# Side-chain replacements in a minibinder against an NlpC/P60 domain

The target, an NlpC/P60 domain-containing protein from Streptosporangiales, posed a problem of mixed chemistry. Its site was built largely from loops, where aromatic rings lay among glycines, hydroxyl groups and charges of both signs. Covering such rings is generally favorable, but polar groups buried along with them need new partners in place of water.

Target sequence: MRGTPYSWGGGGPDGPSFGIGRGAGTRGFDCSGLAEYAWSRAGARIGGDTSAQWNAGVHVPRSQIRPGDLIFFASNPANPATIHHVGIAIDATRMVHAPFTGSTVRVDTWAGVPSREREFIGIVRPA

Starting binder, 88 residues: MSPEQVRMARKMARLIGLVHRVYDLLMADPADRELGERVDSEGPAHYGLTRRLMAHPGSPRRAREAHMRSLERAARELERLLRRLEAR

All structures and outcomes here were computed, and none was measured. Each design was made from the best one so far, called the reference, and compared with it.

## D40S

Binder D40, in helix 2, hydrogen-bonded through its backbone to target W8. It also packed against target T101 and hydrogen-bonded to that residue's side chain and backbone. Serine was predicted to diminish binding greatly, and the reference stood. The design had no reliable pose, but serine may have lacked the reach or charge needed here.

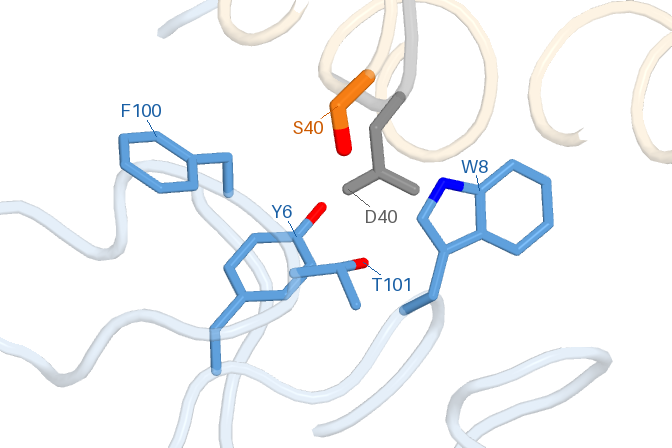
D40S with target Y6, W8, F100 and T101, showing the old side chain in gray, the new one in orange and target residues in blue. Each close-up shows one of several predicted models, with close polar atoms joined by dashes; the text follows the consensus of the predictions, so the two can differ.

## Y23K+R52Q

In helix 1, binder Y23 lay against target T101 and hydrogen-bonded to its backbone. In helix 2, binder R52 formed a salt bridge with target D49 and a hydrogen bond with target S51. The pair was predicted to diminish binding sharply and was dropped. No dependable pose emerged. Glutamine cannot form a salt bridge, though either replacement could have been responsible.

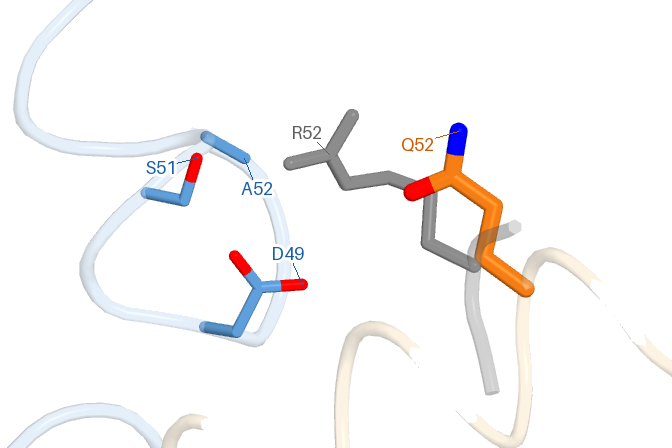
R52Q with target D49, S51 and A52.

## Y23G

This replacement removed the binder's tyrosine side chain, which had packed and hydrogen-bonded at target T101. It was predicted to boost binding greatly, and the design became the reference. G23 only grazed target R22, while binder V19 gained packing against target W8. Removing the tyrosine may have let helix 1 settle differently against the tryptophan.

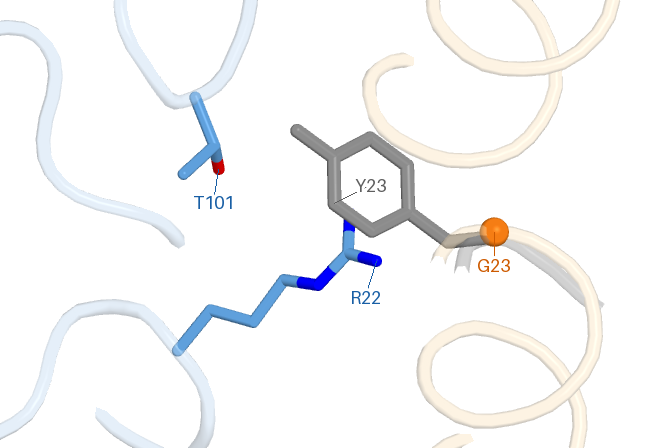
Y23G with target R22 and T101.

## L26A+P44A

Binder L26, in helix 1, had no lasting target contact, whereas P44, in helix 2, rested on target W8 and D30. A large boost in binding was predicted, and both alanines were carried forward.

A26 remained out of contact, and A44 kept only target W8. Binder D40 gained packing against target F100, and binder S41 packed and hydrogen-bonded with target H84. Binder H20 lost its packing with target G21 and a backbone hydrogen bond to target R22. Alanine suits a helix better than proline and may have helped seat helix 2, but neither replacement was tested alone.

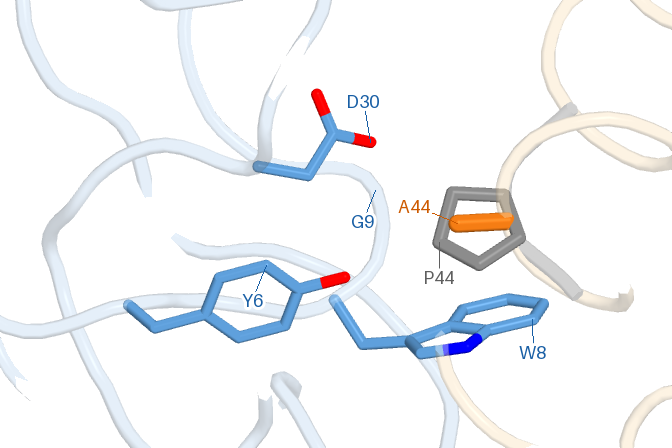
P44A with target Y6, W8, G9 and D30.

## D24R

Binder D24, in helix 1, formed a salt bridge with target R22. Reversing its charge left predicted binding about the same, so aspartate stayed. The new arginine scarcely reached target R22. The bridge apparently contributed little, as is common when water competes for both charges.

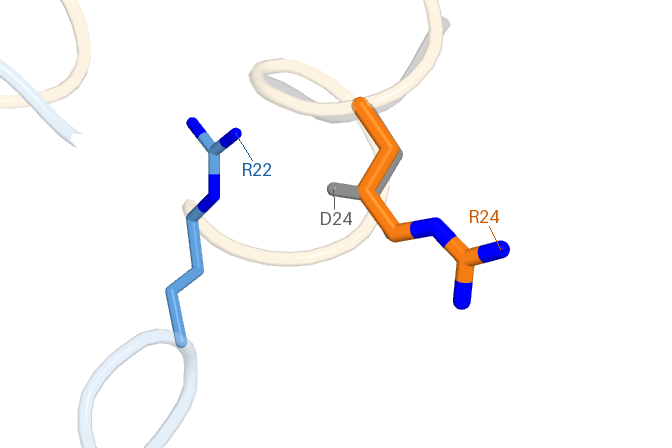
D24R with target R22.

## R38S

In helix 2, binder R38 leaned on target H84 and paired with target E119, while lying near the positive charge of target R118. Serine was predicted to make little difference to binding and was not kept. It made no persistent target contact, and binder E42 lost a hydrogen bond to target S75. Relief of repulsion may have offset these losses.

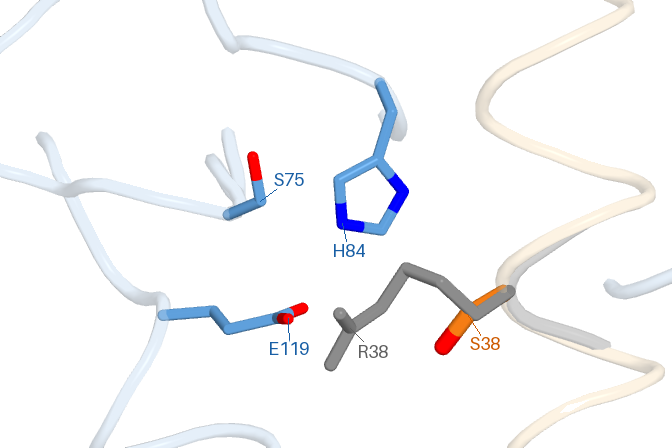
R38S with target S75, H84 and E119.

## D40M+S41T

Binder D40 now touched target W8, F100 and T101 and formed a salt bridge with target R22, while its neighbor S41 hydrogen-bonded to target H84. Replacing both was predicted to diminish binding severely, and the reference was retained. The binder could not be placed with confidence. Methionine's inability to reproduce aspartate's polar bonds was a plausible cause, although the branched threonine may also have contributed.

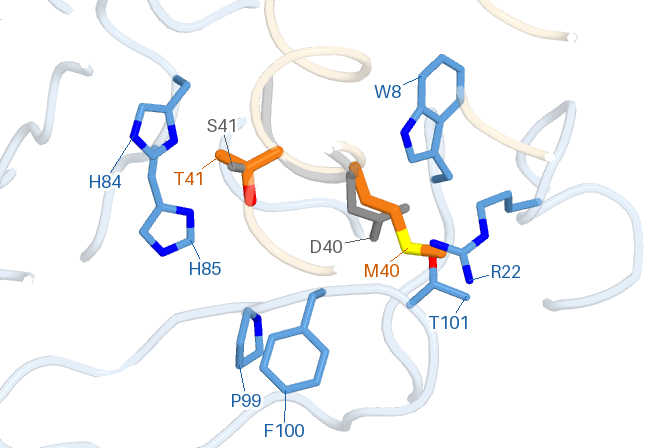
D40M+S41T laid onto the earlier design's pose, with target W8, R22, H84, H85, P99, F100 and T101.

## D24H

Histidine replaced the binder aspartate that paired with target R22. Predicted binding hardly moved, and D24 remained. H24 only brushed the target arginine. As with D24R, the result suggested that this salt bridge was dispensable.

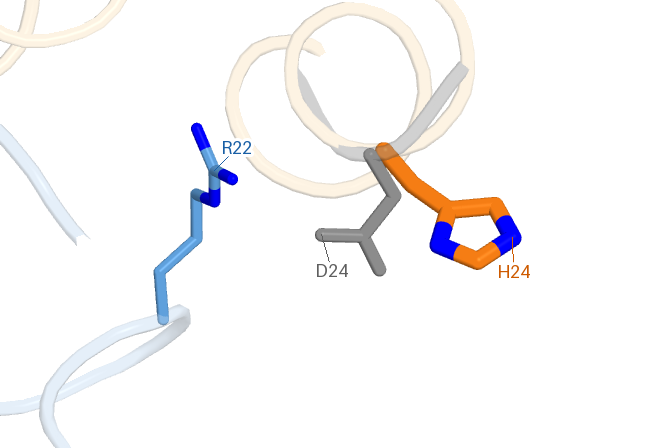
D24H with target R22.

## A44V

Binder A44 presented its methyl group to target W8. With valine, binding was predicted to hold steady, so the reference kept alanine. V44 touched both W8 and D30 of the target, as proline had. Extra hydrocarbon beside a carboxylate probably offered little benefit.

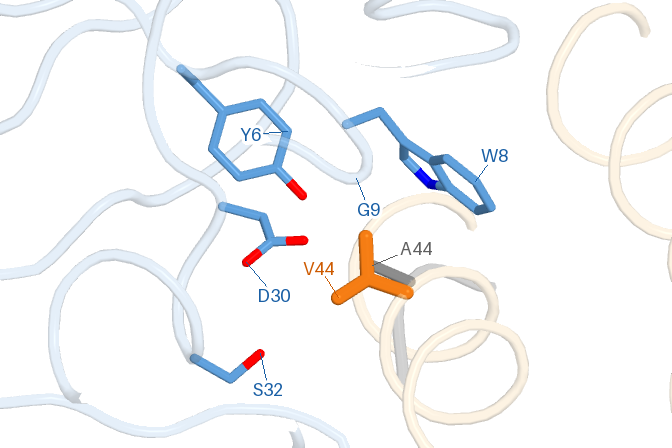
A44V with target Y6, W8, G9, D30 and S32.

## D40L+L49R

Binder D40 made polar bonds to target W8, R22 and T101, while L49, further along helix 2, just reached target D49. Together the replacements were predicted to diminish binding greatly, and neither was kept.

L40 retained the backbone hydrogen bond to target W8 and packed against target W8 and R22, but lost the salt bridge and the bonds to target T101. Binder R49 met target D49 and S51, and binder H20 gained contacts with target W8, G21 and R22. The lost polar bonds may have outweighed this new packing, though the replacements were not separated.

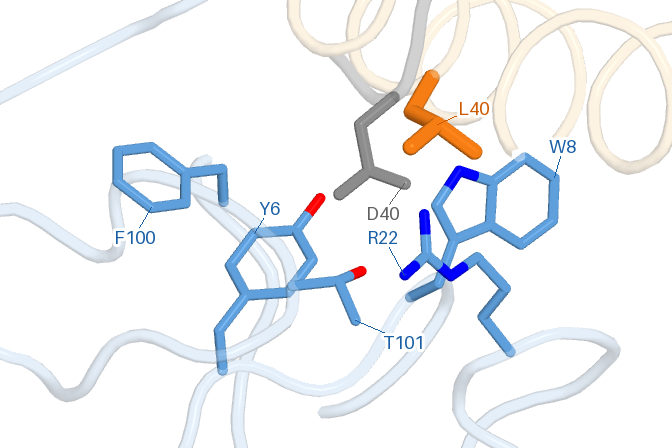
D40L with target Y6, W8, R22, F100 and T101.

## G23F

Binder G23 made only glancing contact with target R22. Phenylalanine was predicted to boost binding, and this design became the reference.

The ring lay against target T101. Binder H20 gained packing with target W8 and G21 and a hydrogen bond to the backbone of target R22. In exchange, binder I16 left target I20, and binder D40 lost its salt bridge to target R22 and its packing against target T101. Phenylalanine probably supported the helix better than glycine and covered the threonine without having to accommodate tyrosine's hydroxyl.

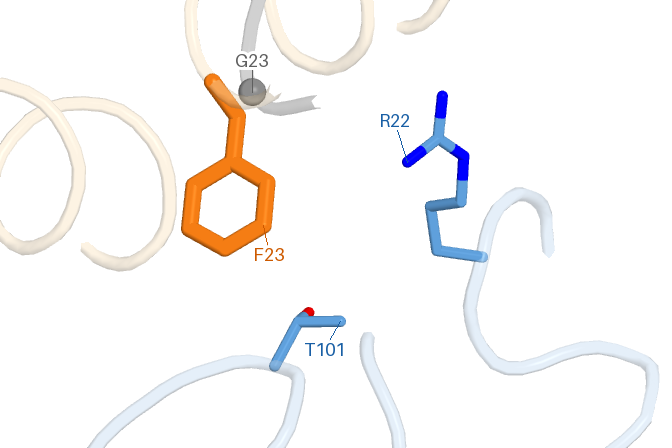
G23F with target R22 and T101.

## M12E

Binder M12, in helix 1, lay at the fringe of target W8. No appreciable change in binding was predicted for glutamate, and methionine stayed. E12 was equally marginal, which suggested that this position lay too far out for its chemistry to matter much.

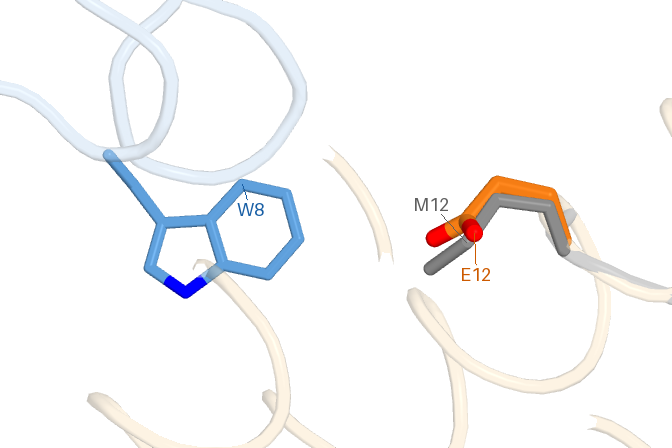
M12E with target W8.

## E37D

Binder E37, in helix 2, rested against target F100. Shortening it by a methylene group was predicted to diminish binding greatly, so glutamate was retained.

D37 still touched target F100. Binder H20 lost its packing with target W8 and changed its hydrogen bonding to target R22, while binder F23 and R52 gained packing with target R22 and D49, respectively. The shorter chain may have shifted the binder, but the contacts did not explain so large a loss.

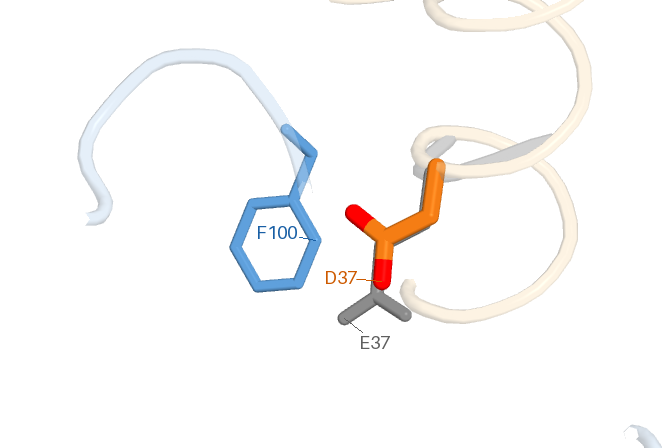
E37D with target F100.

## F23Y+E37D

In the reference, binder F23 covered target T101 and binder E37 touched target F100. This pair was predicted to diminish binding, though less than E37D alone, and was discarded.

Y23 packed against target R22 instead, and D37 stayed on target F100. Binder H20 and D40 lost their hydrogen bonds to the backbones of target R22 and T101, respectively. E37D was the likelier cause, and tyrosine may even have softened its effect in this setting.

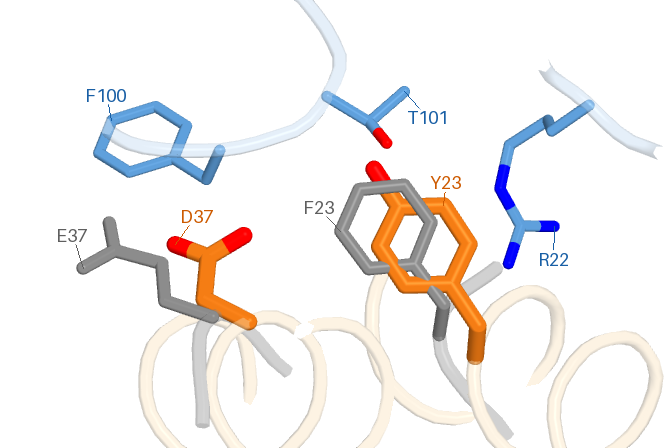
F23Y+E37D with target R22, F100 and T101.

## Y47F

Binder Y47, in helix 2, lay across target W8, G9 and I20. Removing its hydroxyl was predicted to leave binding essentially unchanged, and tyrosine remained. F47 kept the same partners, implying that the ring did the useful work.

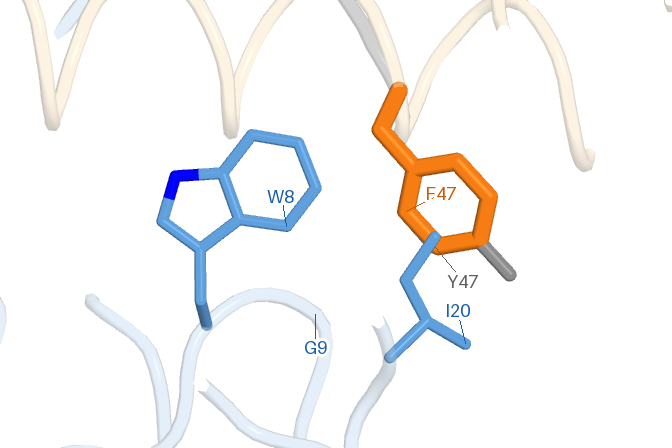
Y47F with target W8, G9 and I20.

## I16V

From helix 1, binder I16 pressed against target W8. Valine gave similar predicted binding and was not adopted. It still reached the tryptophan, so the smaller branched side chain seemed sufficient.

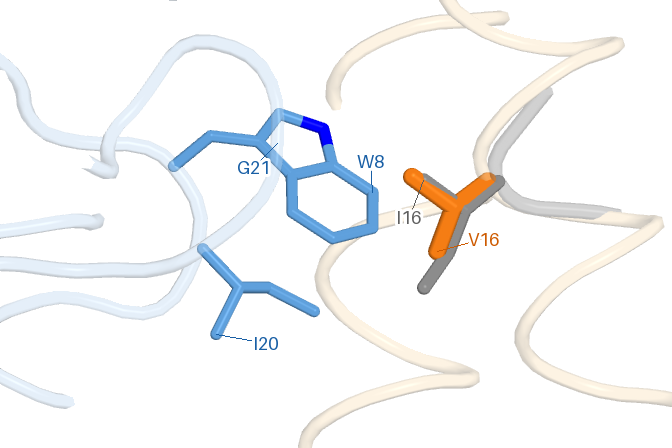
I16V with target W8, I20 and G21.

## D40Q

Binder D40 hydrogen-bonded to target W8 and T101. The longer, neutral glutamine was predicted to diminish binding, and aspartate stayed.

Q40 preserved the bonds to target T101 and its own backbone bond to target W8, but its side chain now packed against the tryptophan without hydrogen-bonding to it. Binder R51 also lost a bond to the backbone of target G9. An amide thus appeared to be only a partial substitute for the compact carboxylate.

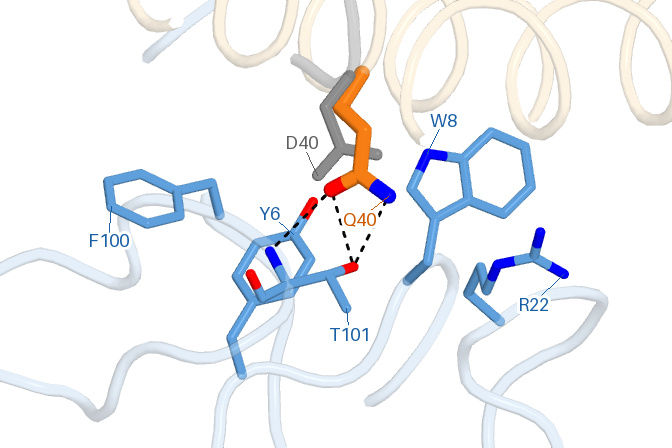
D40Q with target Y6, W8, R22, F100 and T101.

## E37A+R52L

Binder E37 touched target F100, and binder R52 formed a salt bridge with target D49. Removing both charges was predicted to diminish binding, leaving the reference in place. A37 still met target F100, but L52 hardly reached target D49, and binder R51 lost its bond to the backbone of target G9. The missing bridge was a plausible cause, although its effect could not be separated from that of E37A.

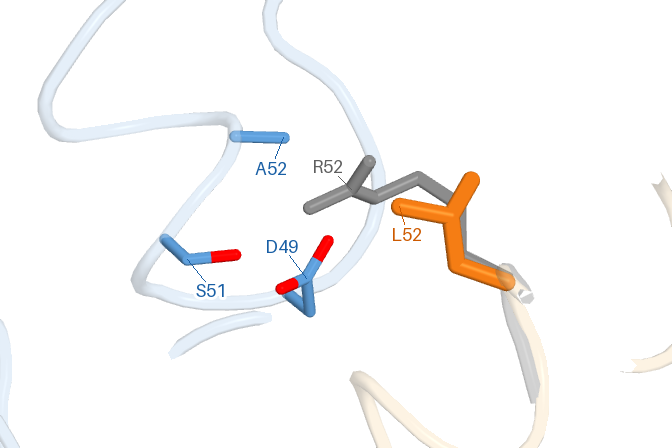
R52L with target D49, S51 and A52.

## E42S

Binder E42, in helix 2, hydrogen-bonded to target S75 and lay against target H84. Binding was predicted to stay level with serine, which was not carried forward. S42 merely skimmed target H84, and binder S41 lost its packing there, but binder R38 gained a salt bridge to target E119. These changes may have balanced out.

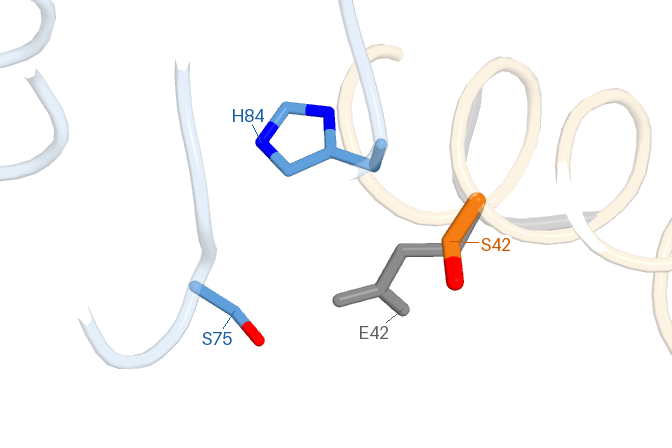
E42S with target S75 and H84.

## The resulting binder

The best design overall came from G23F and differed from the start by Y23F+L26A+P44A. Together these replacements were predicted to boost binding greatly, and the interface was modelled with confidence.

Final sequence: MSPEQVRMARKMARLIGLVHRVFDLAMADPADRELGERVDSEGAAHYGLTRRLMAHPGSPRRAREAHMRSLERAARELERLLRRLEAR

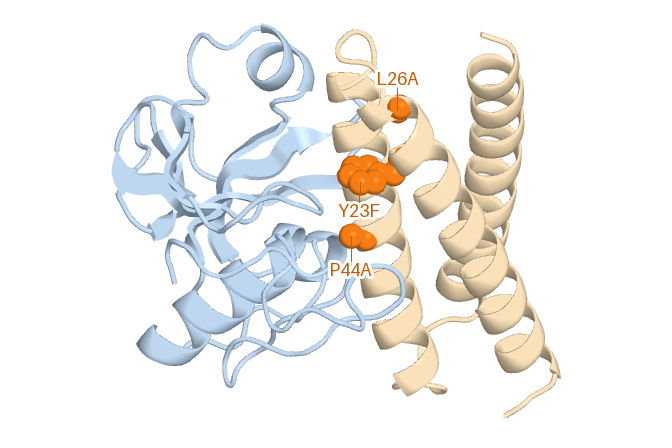
The whole final complex, with the target in pale blue, the binder in pale orange and side chains that differ from the start as orange spheres.

## What this target wanted from a binder

The predictions favored enclosing target W8 with binder I16, V19, H20, A44 and Y47. Valine served about equally well at 16 or 44, as did phenylalanine at 47. Alanines at 26 and 44, tested together, were preferred to leucine and proline. At binder position 23, phenylalanine against target T101 was favored over glycine, which had itself surpassed the starting tyrosine.

The clearest polar preference was for binder D40, hydrogen-bonded to target W8 and T101, since every design that replaced it was predicted to bind less well. The predictions also favored binder E37 against target F100 and, on evidence from paired replacements only, binder R52 opposite target D49. Binder positions 12, 24, 38 and 42 tolerated the replacements tried.

The computed results argued against shortening binder E37 to aspartate and against serine or glutamine at 40. Hydrophobic side chains at 40, tried only alongside other replacements, also appeared best avoided.